The starting design is an 81-residue helical minibinder that sits against the VHS domain of human ADP-ribosylation factor-binding protein GGA3.

Target: ATNPSNRQEDWEYIIGFCDQINKELEGPQIAVRLLAHKIQSPQEWEALQALTVLEACMKNCGRRFHNEVGKFRFLNELIKVVSPKYLGDRVSEKVKTKVIELLYSWTMALPEEAKIKDAYHMLKRQGIVQS

Starting design: PLTREQLLALLSEDDDPAAAEAAAESMGGSGVANFVRHILRRDASFWATIPDPAERRRVRRFPRRVRRRIRDRLLRFYGLD

Every structure and outcome here is a computed view of the interface, not a lab measurement.

The binder's helix 3 lies against target Y13, K38, W45 and Q49, while helix 4 meets target R33, L34 and H37. Its long helix 5 runs across the target from R33 to Q8, setting binder F62 and V66 against target F17, with salt bridges along the way. Each mutant is compared with the parent, meaning the best design so far.

## F46R

Binder F46, in helix 4, rests against target R33, L34 and H37. What's F46R likely to do to binding?

Result: Likely diminish it greatly. The mutant has no reliable predicted placement. Arginine probably spoils a hydrophobic contact while bringing positive charge close to target R33.

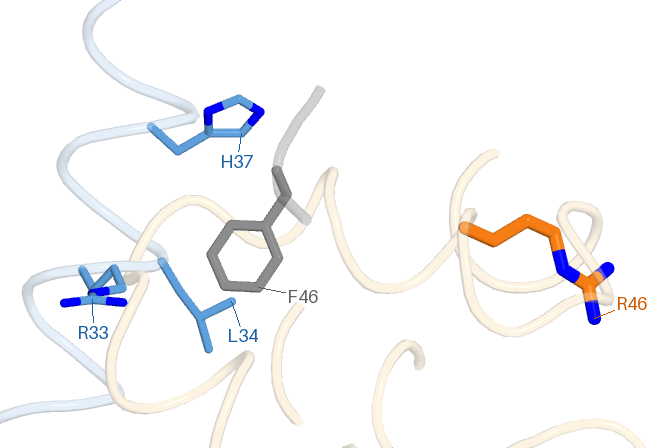
F46R overlaid on the parent's pose, with the old side chain gray, the new one orange, and target R33, L34 and H37 blue. Only one of the repeated predictions is pictured each time, with dashes for its possible hydrogen bonds; the text counts only contacts that most of the models share.

## H38S

Binder H38, in helix 3, leans on target W45. Suppose we introduce H38S: what happens to binding?

Result: Predicted binding stays put. Serine only grazes target K38 and E46, which suggests that the ring's contact with W45 is dispensable. The parent keeps histidine.

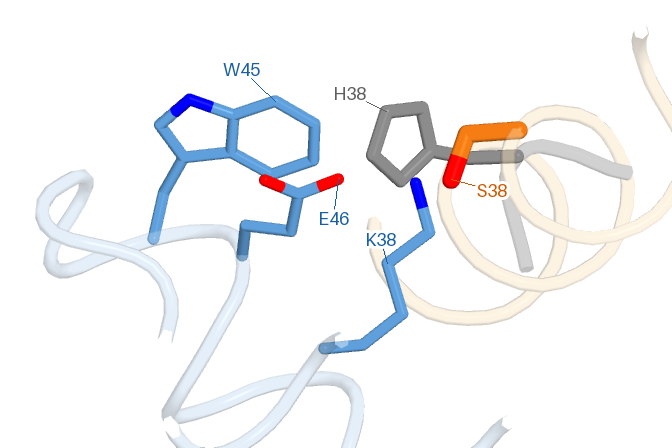
H38S with target K38, W45 and E46.

## S45Y

Binder S45, in helix 4, hydrogen-bonds to target H37. Does S45Y weaken or strengthen the association?

Result: It is predicted to weaken it sharply. No dependable binding arrangement emerges. Tyrosine keeps a hydroxyl, but carries it on a large ring that probably cannot fit where serine does.

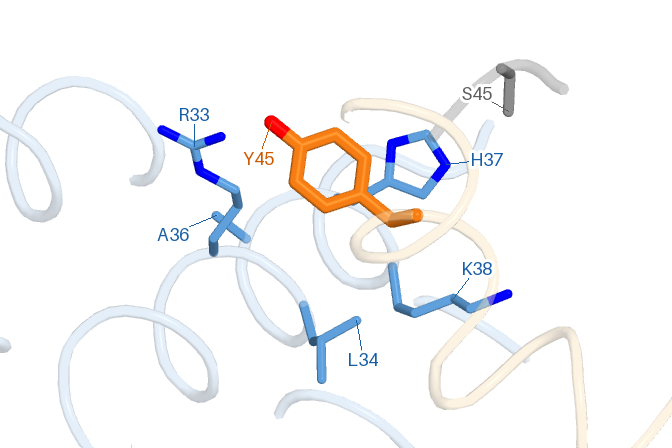
S45Y overlaid on the parent's pose, near target R33, L34, H37 and K38.

## A33H

Binder A33, in helix 3, touches target Y13. What's A33H likely to do to binding?

Result: Likely nothing. Histidine finds no stable partner, while binder N34 picks up target W45 and the backbone of binder G31 hydrogen-bonds to target Q49. These may offset the lost contact. The mutation is not kept.

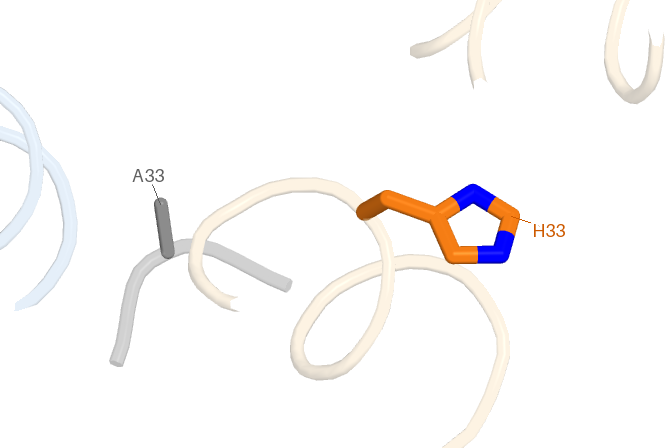
A33H, with the parent overlaid on the mutant's pose.

## R58P

Binder R58, in helix 5, lies against target E26 and forms a salt bridge with it. What happens to binding with R58P?

Result: Predicted binding drops steeply, and the binder cannot be placed with confidence. Proline removes the charge and lacks the backbone NH that helices use for hydrogen bonding. Either could be responsible.

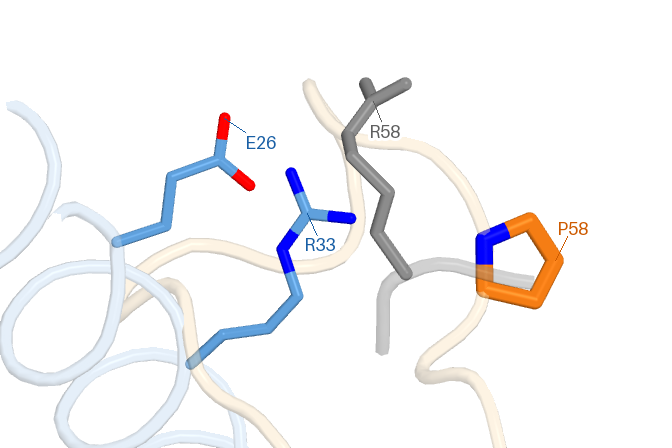
R58P overlaid on the parent's pose, with target E26 and R33.

## F35T

Binder F35, in helix 3, nestles among target K38, Q49, A50 and V53. Does F35T weaken or strengthen the association?

Result: It does neither in the prediction. Threonine still touches target Q49 and V53 and adds a hydrogen bond to Q49, while binder I39 also reaches V53. That may compensate for the missing ring. The parent is unchanged.

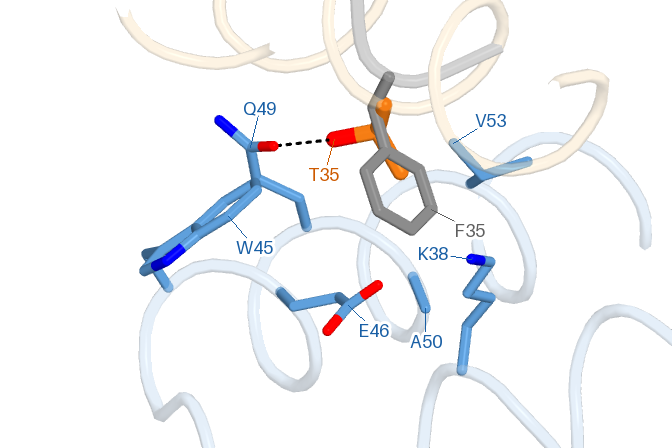
F35T among target K38, Q49, A50 and V53.

## Y78H

Binder Y78, late in helix 5, hydrogen-bonds to target E9. What's Y78H likely to do to binding?

Result: Likely very little. Histidine hardly reaches E9, though neighboring binder F77 now touches it. The hydrogen bond appears to be minor or replaceable, and tyrosine stays.

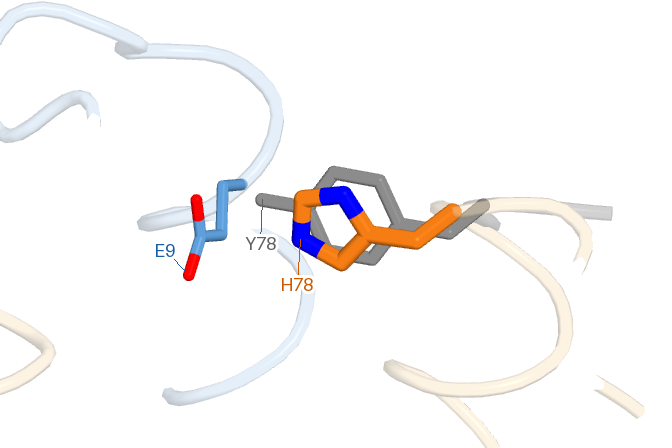
Y78H beside target E9.

## H38W

Back in helix 3, binder H38 contacts target W45. If we introduce H38W, what happens to binding?

Result: Predicted binding holds about level, so the mutation is left behind. Tryptophan spreads across target F17, L35, K38, W45, E46, Q49, A50 and V53, and binder R41 gains a salt bridge to target E46. Binder F62 loses target L34. The contacts don't explain why so much added packing brings no benefit.

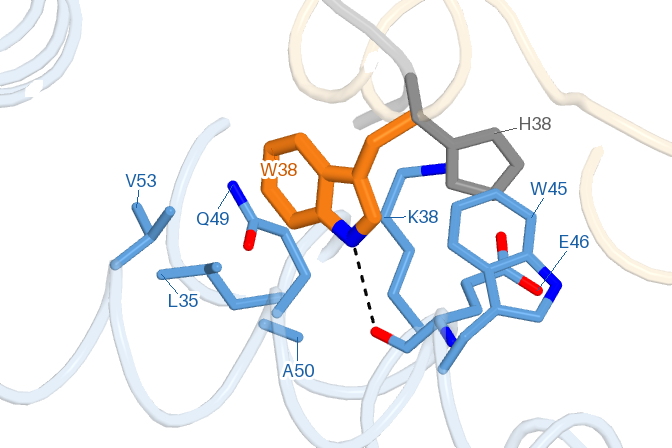
H38W among target L35, K38, W45, E46, Q49 and V53.

## R69Y

Binder R69, in helix 5, lies over target G16, D19 and Q20, hydrogen-bonding to Q20 close to the positive charge of target K23. Does R69Y weaken or strengthen the association?

Result: It weakens the modelled association. Tyrosine keeps target G16 and D19 and hydrogen-bonds to D19, but gives up Q20. Arginine's reach, and its charge beside acidic D19, seem to outweigh any repulsion from K23.

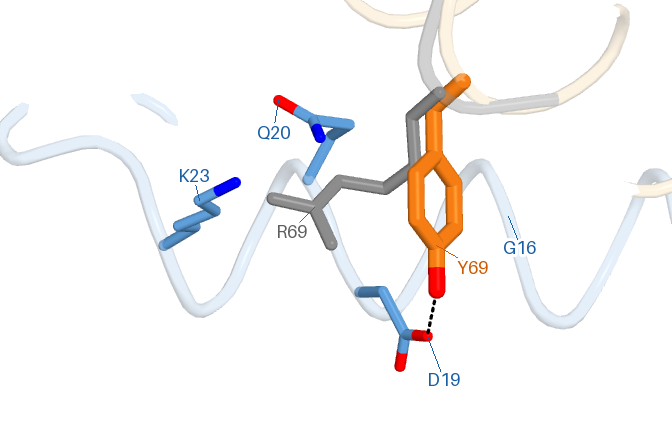
R69Y with target G16, D19, Q20 and K23.

## T49Y

Binder T49, in helix 4, just brushes target R33. What's T49Y likely to do to binding?

Result: Likely diminish it severely. The prediction settles on no trustworthy complex. With so little contact to lose, the likelier problem is that the ring has no room. The starting design remains the parent.

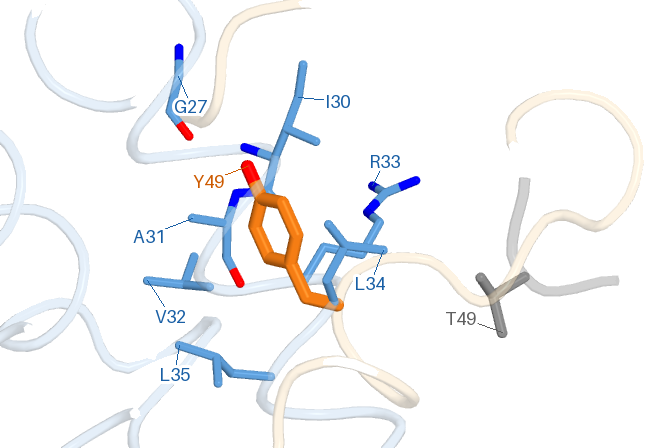
T49Y overlaid on the parent's pose, near target I30, R33 and L34.

## R73L

Binder R73, in helix 5, forms a salt bridge with target E12 and touches target I15. What happens to binding with R73L?

Result: Predicted binding increases, and this mutant becomes the parent. Leucine gives up the salt bridge but stays against I15, plausibly a better match for that hydrophobic side chain. Binder R69 also trades its hydrogen bond to target Q20 for a salt bridge with target D19, which may contribute.

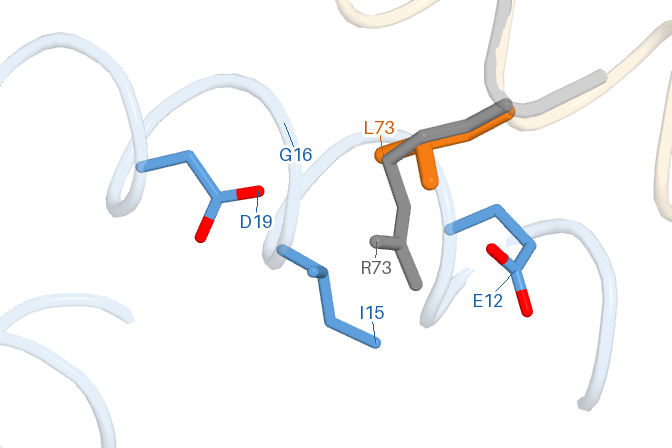
R73L with target E12, I15, G16 and D19.

## G31A

Binder G31, in helix 3, makes only glancing contact with target D10, Y13 and Q49. Does G31A weaken or strengthen the association?

Result: It is expected to weaken it, so glycine stays. Alanine presses on target Y13 and its backbone hydrogen-bonds to target Q49, but distant binder F62 loses target G27. Perhaps even a methyl group here nudges the binder out of its best fit.

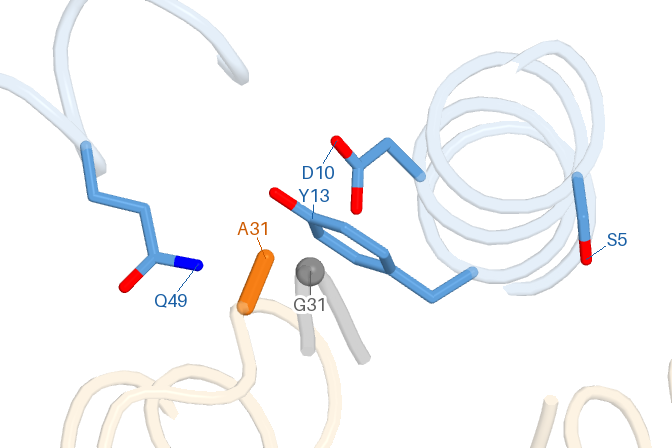
G31A with target S5, D10, Y13 and Q49.

## L2H

Binder L2, in the N-terminal loop, is barely within reach of target E9. What's L2H likely to do to binding?

Result: Likely enhance it. Histidine hydrogen-bonds to E9, which leucine's side chain cannot do, and a polar group probably suits this acidic spot better. L2H joins R73L in the parent.

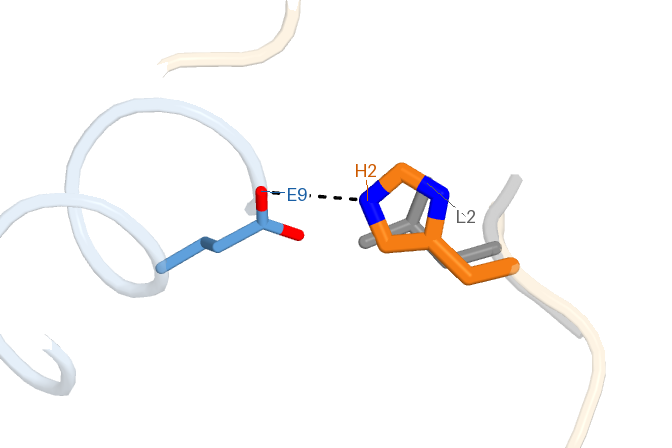
L2H beside target E9.

## V66T

Binder V66, in the middle of helix 5, sits against target F17 and Q20. Suppose we introduce V66T: what happens to binding?

Result: Predicted binding falls sharply. The binder shifts on the target, and threonine makes no lasting contact. The two side chains are nearly the same shape, so the likely cost is putting a hydroxyl where a methyl group met a hydrophobic surface. Valine stays.

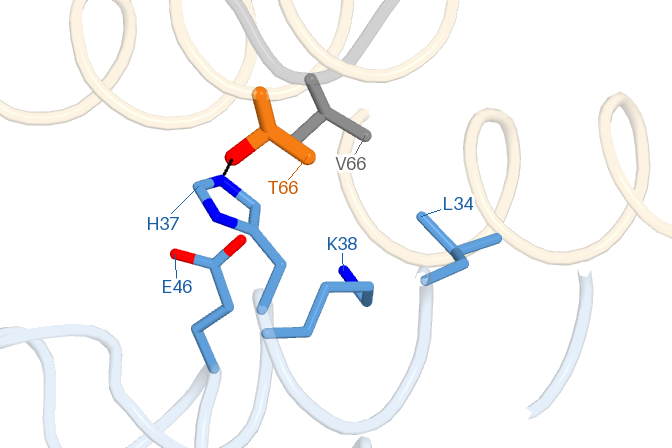
V66T, with the parent overlaid on the mutant's pose and target L34, H37, K38 and E46 shown.

## R42P

Binder R42, in the loop between helices 3 and 4, touches target L34. Does R42P weaken or strengthen the association?

Result: It strengthens the computed association and is carried forward. Proline keeps the L34 contact. Binder D43 gains a salt bridge with target K38, while binder H38 and R41 lose their backbone hydrogen bonds to it. Binder I39 reaches target L35, and the backbone of binder F46 hydrogen-bonds to target H37. Proline may stiffen the loop in a useful shape, and removing a positive charge near K38 could also help.

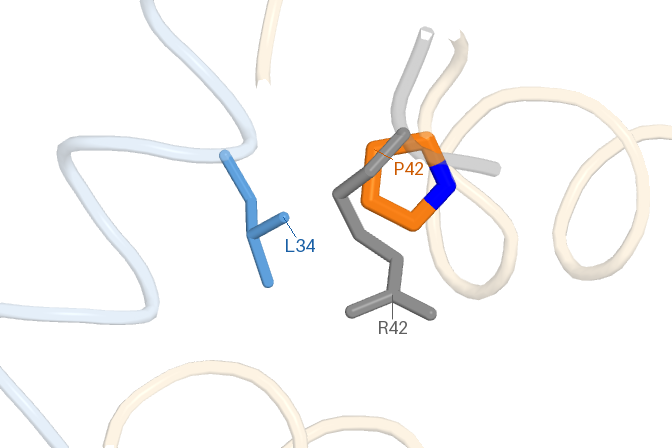
R42P beside target L34.

## F35W

In the current parent, binder F35 in helix 3 contacts target Y13, F17 and V53. What's F35W likely to do to binding?

Result: Likely diminish it, so phenylalanine stays. Tryptophan keeps target Y13 and V53 and adds D10, I14 and Q49, but leaves F17. Since threonine is tolerated in the starting design, this position may accept shrinking more easily than enlarging.

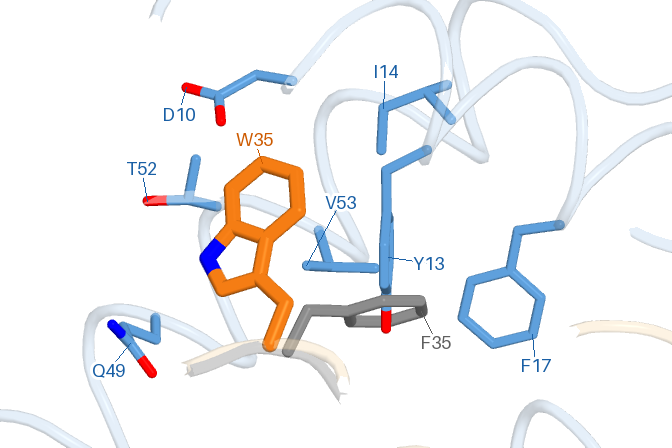
F35W among target D10, Y13, I14, F17, Q49 and V53.

## F46L

Binder F46, in helix 4, still covers target R33, L34 and H37, now with a backbone hydrogen bond to H37. What happens to binding with F46L?

Result: Predicted binding stays about the same, and the parent stands. Leucine touches only H37 and keeps the backbone bond, while binder D43 loses its salt bridge to target K38. Set beside F46R, this suggests that hydrophobic character matters more here than an aromatic ring.

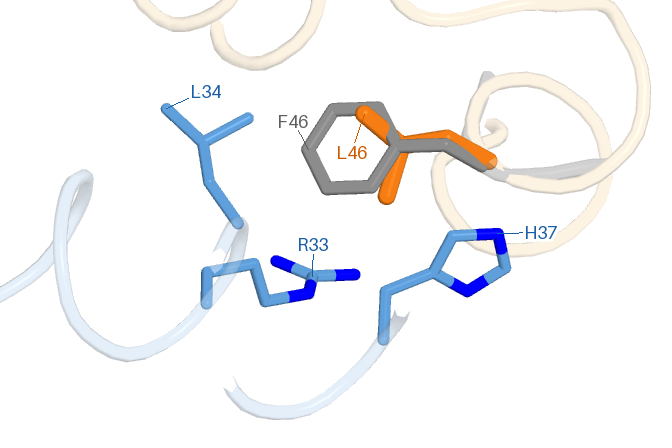
F46L with target R33, L34 and H37.

## What this target wants

The best design in the series carries L2H, R42P and R73L. Its interface is confidently modelled, and it is predicted to bind far better than the start.

Final design: PHTREQLLALLSEDDDPAAAEAAAESMGGSGVANFVRHILRPDASFWATIPDPAERRRVRRFPRRVRRRIRDLLLRFYGLD

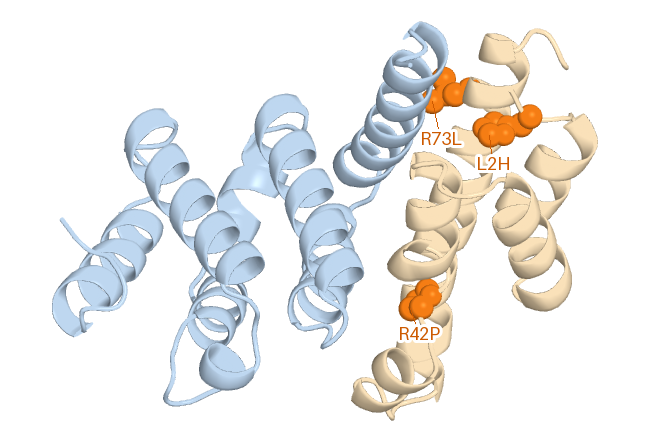
The final complex, with the target pale blue, the binder pale orange, and the side chains changed by L2H, R42P and R73L as orange spheres.

The predictions favor a hydrophobic face on the binder's helix 5, with valine at 66 against target F17 and leucine at 73 against target I15. Binder F62 and I70 belong to the same face, though neither is mutated here. Alongside it, they favor arginine at binder positions 58 and 69, facing target E26 and D19.

Elsewhere on the binder, they favor a hydrophobic residue at 46, small residues at 45 and 49, glycine at 31, proline in the loop at 42, and a hydrogen-bonding histidine at 2 for target E9. Binder positions 33, 38 and 78 tolerate the replacements tried, and 35 accepts threonine.

The predictions argue most strongly against arginine at binder position 46, bulky rings at 45 or 49, proline within the helix at 58, and a hydroxyl at 66. Alanine at 31, tryptophan at 35 and tyrosine at 69 also lower predicted binding. As both tryptophan mutants show, touching more of this target does not by itself make a better design.